The surface that the binder covered on its target, a Sel1 repeat family protein, was helical, with methionine, leucine and alanine side chains lying among arginines and other polar residues.

Target sequence: MMLMNEPPAVVSTLPLPTAESTGDELFRMGLLYSTGQGGAPLDYVSAHMLFNLAAMRGSIEAKVYRKELSQEMASEEVAEAQRQAREWLAHG

Starting minibinder, 66 residues: MTEEQKETKEELVKLVEEIKEKLSPEDKKLNEQIIFYKGNIPTSLDNLEDAKEMVEELKEIKKKVE

In silico complex, binder last:
């Protein structure tokens, strides 16, 4: 039995994506990671993953931002973001 | 498109359709997963290793719905 890897509950920092997160909420989370704001680290893979999920849930803006962000990423980083989105959908 | 990319694309499409035939419309989580896989097929071919990983993932999902 390994120790839990989850961070402690943090009410006053980053909102976490949930199964109930809307496309707009996921898009706004993606913006935080794409800029390193709101307590998020600057992380294009996480941002891309969140834009993927947001687009699937109807965010038109996420489709645009995902495309622009992909132009700044290596193809293996884009693949990792897509893999992380698939894994989140399987477990989240 | 290379022959390997074409074969992988065809397998992805086939697996998605096979799973969709067995899906319950009420299984929102699985339906959302399959929609995501289907939408990502074109971009996955830009990284063939990821496309092949998607094939294996879809095979595992197919076992769950059989």
């Amino acid at each position: 039995m390994m120790l839990m890897n989850e961070p402690p509950a943090v009410v006053s920092t980053l909102p976490l994506p949930t199964a109930e997160s809307t496309g707009d909420e996921l898009f706004r989370m993606g913006l935080l990671y794409s800029t390193g704001q709101g307590g998020a680290p600057l992380d294009y893979v996480s941002a891309h993953m969140l834009f993927n999920l947001a687009a699937m849930r109807g965010s038109i803006e996420a489709k645009v931002y995902r495309k622009e962000l992909s132009q700044e990423m290596a193809s293996e980083e884009v693949a990792e973001a897509q893999r992380q989105a698939r894994e989140w959908l399987a477990h989240g | 498109m290379t022959e390997e990319q074409k074969e992988t694309k065809e397998e992805l499409v086939k697996l998605v359709e096979e799973i969709k035939e067995k899906l319950s419309p009420e299984d929102k989580k699985l339906n959302e997963q399959i929609i995501f896989y289907k939408g990502n097929i074109p971009t996955s071919l830009d990284n063939l290793e990821d496309a092949k990983e998607m094939v294996e993932e879809l095979k595992e999902i197919k076992k769950k719905v059989e």

Initially, the binder's second helix laid F36 against target N52, M56, A85, R86 and L89, while its third helix paired D50 and E57 with target R86. Each step mutated the template, meaning the best design so far. All structures and effects here came from a prediction model, and real binding may differ.

## Step 1: F36M, D50S, E57D

Together, F36M, D50S and E57D were predicted to boost binding. M36 touched target L53 in place of R86, S50 gave up a salt bridge to target R86, and D57 kept one. Elsewhere, binder I35 met target M56 and binder E53 paired with target R83. No single mutation could be credited, and all three entered the template.

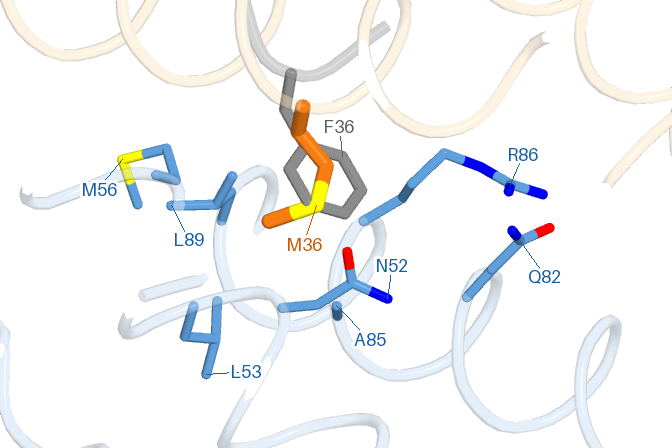
F36M near target M56, A85, R86 and L89, with the old side chain gray, the new one orange and target residues blue. The close-ups each come from a single predicted structure, whose polar contacts are dashed; only those that persist from model to model count as bonds in the text.

## Step 2: E32S, Q33M, N47G

The calculation strongly disfavored E32S, Q33M and N47G. In the template, E32 had contacted target M56 and R57, and N47 had rested on target A79. The variant could not be placed reliably, so blaming the loss of these side chains remained an inference.

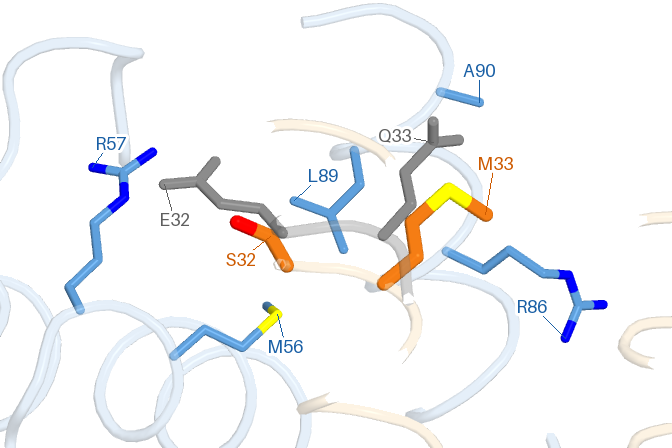
E32S and Q33M near target M56, R57, L89 and A90.

## Step 3: M36F

The reversion M36F was computed to be favorable and was carried forward. Phenylalanine traded target L53 for R86, while binder N40 gained a hydrogen bond to target Q82 and binder E53 a salt bridge to target R86. In this setting, the ring probably fitted the largely nonpolar patch better.

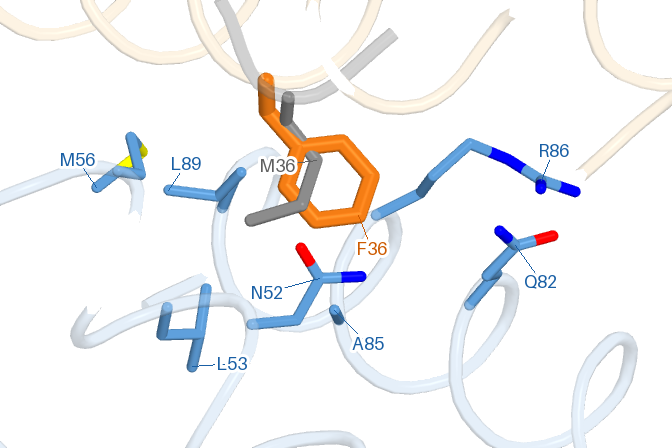
M36F among target N52, L53, M56, R86 and L89.

## Step 4: S44A, D57E

S44A with D57E gave a poorer predicted binder. Position 44 still grazed target Q82 and position 57 still paired with target R86. However, binder N40 lost its hydrogen bond to target N52, and binder E53 its bridges to target R83 and R86. The longer glutamate may have disturbed that network.

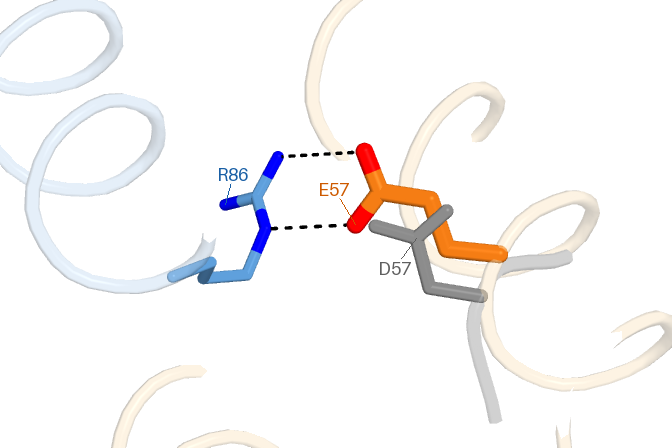
D57E beside target R86.

## Step 5: S50N

S50N was predicted to strengthen binding and joined the template. Serine had only brushed the surface, whereas asparagine lay against target A79 and hydrogen-bonded to target Q82 and R86. An amide reaches farther and can both donate and accept hydrogen bonds, which likely suited these neighbors.

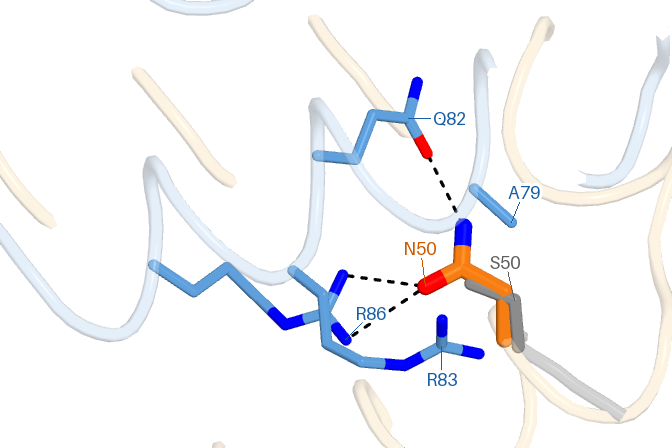
S50N near target A79, Q82, R83 and R86.

## Step 6: S24D, N40L, S44D

Combining S24D, N40L and S44D was predicted to diminish binding sharply. L40 still touched target Q82 but could not make asparagine's hydrogen bonds to target N52 and Q82, and binder T43 also lost its bond to Q82. Neither aspartate held a steady contact, and the mutations' shares were unresolved.

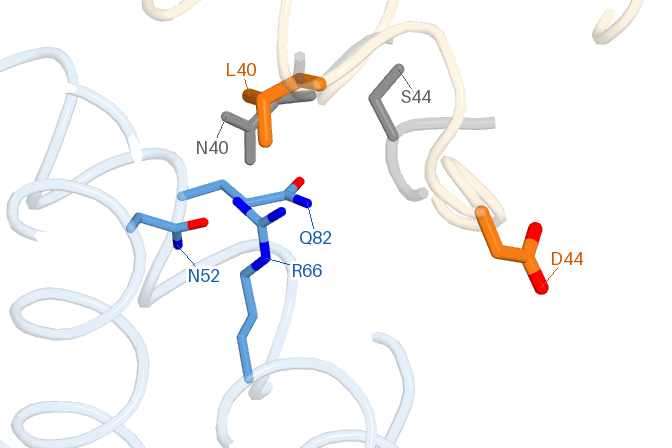
N40L and S44D with target N52, R66 and Q82.

## Step 7: F36V, E53Y

F36V with E53Y was computed to be highly unfavorable. The small valine retained only target M56 and L89, and tyrosine forfeited the salt bridges to target R83 and R86. Binder N40 also lost its bond to target Q82. Both reduced packing and lost charge plausibly contributed.

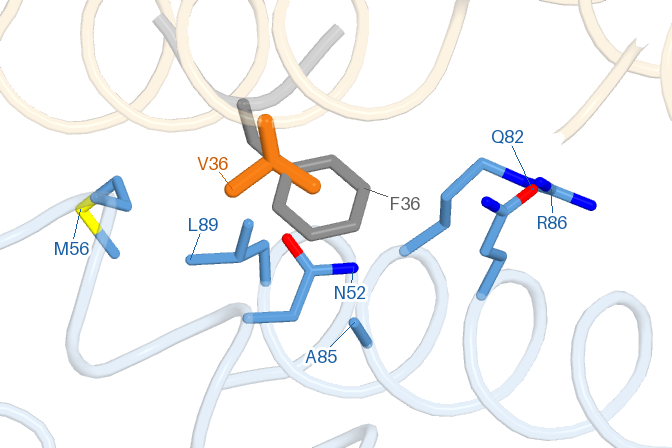
F36V among target N52, M56, A85, R86 and L89.

## Step 8: Y37E, D57Q

Y37E and D57Q produced a much poorer predicted binder, with no dependable placement. Both original residues had engaged target R86, Y37 by packing and D57 by charge, so the pair may have undermined the hold on that arginine.

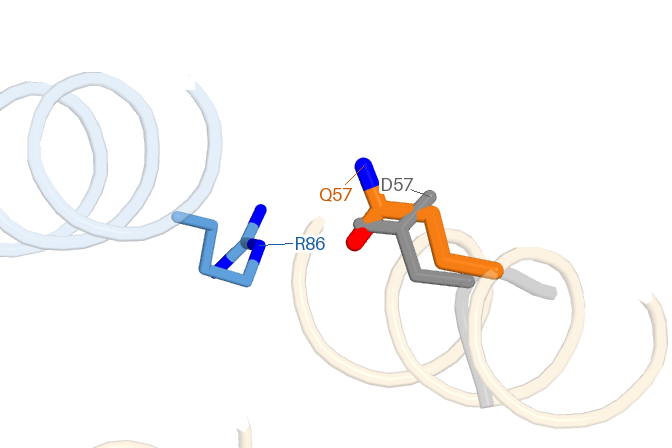
D57Q beside target R86, with the variant overlaid on the template's pose.

## Step 9: T8I

T8I was disfavored by the calculation. Neither residue at this first-helix position touched the target steadily, and binder F36 even gained contact with target Q82. The contacts did not explain the result.

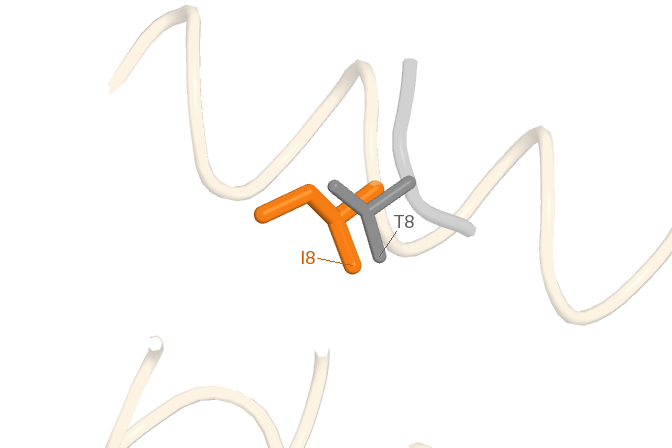
T8I, with no target residue near enough to draw.

## Step 10: Y37K

Y37K was predicted to weaken binding greatly. Tyrosine had lain against target R86, but the lysine variant could not be positioned with confidence. Removing the ring, putting a positive charge near arginine, or both could have been responsible.

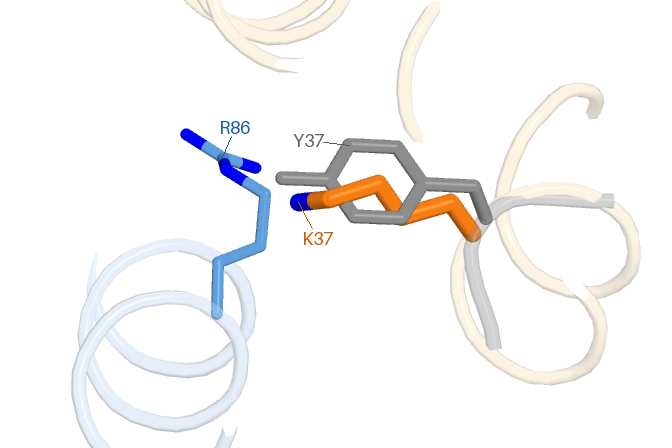
Y37K beside target R86, with the variant superimposed on the template's pose.

## Step 11: I35W, N47Y, E53D

The set I35W, N47Y and E53D was heavily disfavored by the calculation. W35 still met target M56, and Y47 added target E76 to its contact with A79. D53 kept the negative charge but lost the bridges to target R83 and R86, suggesting that reach mattered too.

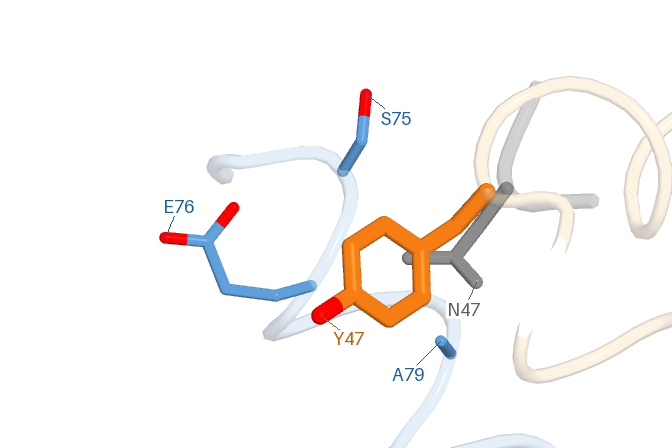
N47Y near target S75, E76 and A79.

## Step 12: N50M

N50M was computed to be unfavorable. Methionine rested on target A79 and Q82 without the amide's hydrogen bonds, and binder N40 and T43 lost theirs to Q82. New contacts elsewhere, including binder F36 and M54 against target Q82, apparently did not compensate.

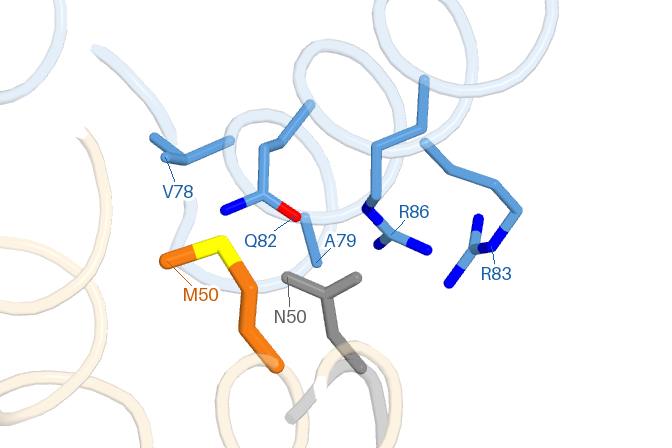
N50M near target A79, Q82, R83 and R86.

## Step 13: N47Y

On its own, N47Y was predicted to diminish binding. The loop residue again reached target E76 as well as A79, so added contact was no guarantee of improvement. The penalty was milder than in step 11, implicating I35W, E53D or both in that larger drop.

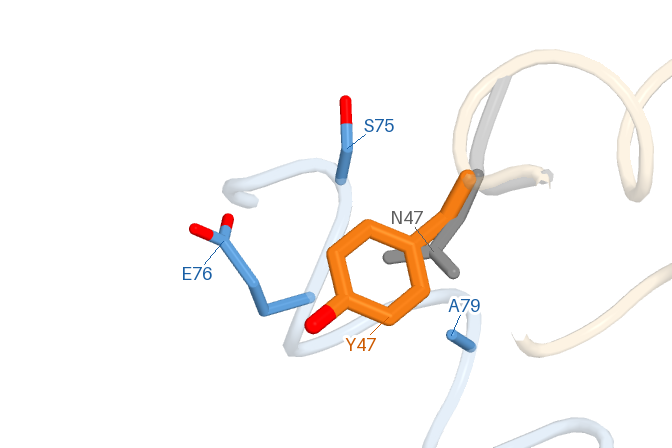
N47Y alongside target S75, E76 and A79.

## Step 14: K29M

K29M yielded a poorer predicted binder. Lysine had touched target A90 and hydrogen-bonded to its backbone. Methionine made no lasting contact, and binder F36 lost target M56. The lysine's amino group probably secured this edge of the interface.

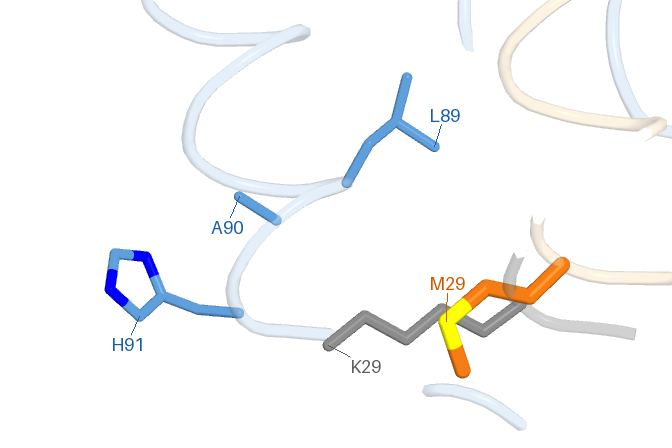
K29M near target L89, A90 and H91.

## Step 15: F36M, N40M

F36M with N40M was favored by the calculation and became the template. M36 kept the ring's contacts except target N52, while M40 replaced hydrogen bonds with packing across target N52, Q82 and R86. Binder Q33 also settled against target L89. Since phenylalanine had been preferred in step 3, the gain may have come from M40 or from the pairing, but N40M was never tested alone.

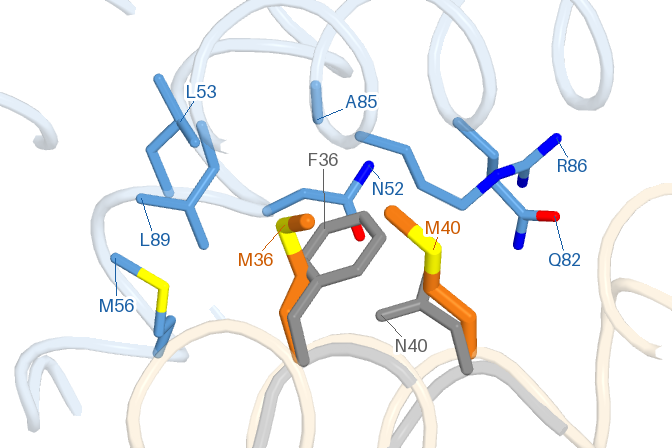
F36M and N40M among target N52, M56, Q82, R86 and L89.

## Step 16: D46H, N47Q

D46H and N47Q were predicted to weaken binding markedly. Position 46 skimmed target S75 before and after, and Q47 added S75 while keeping target A79. These modest contact changes left the large penalty unexplained.

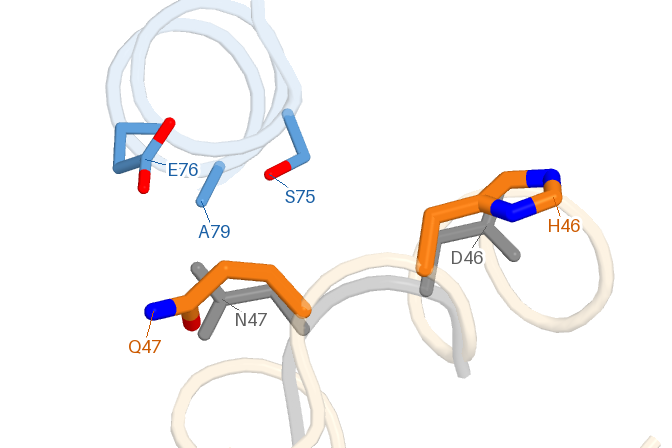
D46H and N47Q near target S75, E76 and A79.

## Step 17: E32K, N50R

E32K with N50R was computed to be very unfavorable, and no reliable arrangement emerged. E32 had paired with target R57, and N50 had bonded to target Q82 and R86. Both mutations put positive charge near target arginines, making repulsion a likely cause.

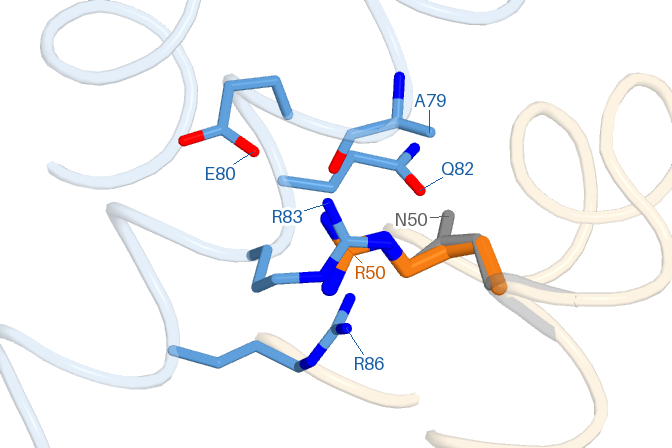
N50R near target Q82, R83 and R86, with the variant overlaid on the template's pose.

## The resulting design

The template from step 15 was the best overall, a far better predicted binder than the start, with a confidently modelled interface. It carried F36M, N40M, D50N and E57D.

Final sequence: MTEEQKETKEELVKLVEEIKEKLSPEDKKLNEQIIMYKGMIPTSLDNLENAKEMVEDLKEIKKKVE

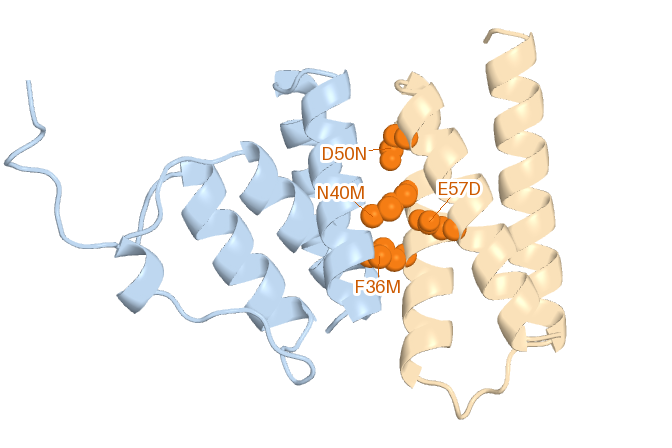
The final complex, with the target pale blue, the binder pale orange and side chains changed from the start as orange spheres.

The predictions favored a binder that surrounded target R86, using M36, Y37, M40 and M54 for packing and E53 and D57 for salt bridges, with E53 also reaching target R83. They favored a large nonpolar residue at binder position 36 over target M56, A85 and L89, either phenylalanine alongside N40 or, better, methionine alongside M40. The preferred polar contacts joined binder N50 to target Q82 and R86, binder T43 to target Q82, binder E32 to target R57, and binder K29 to the backbone of target A90.

The calculation disfavored methionine at binder positions 29 and 50, tyrosine in place of N47, and designs with new positive charge near the target's arginines. Shorter side chains at binder positions 36 and 53 also appeared worth avoiding, although that evidence came only from combined mutations.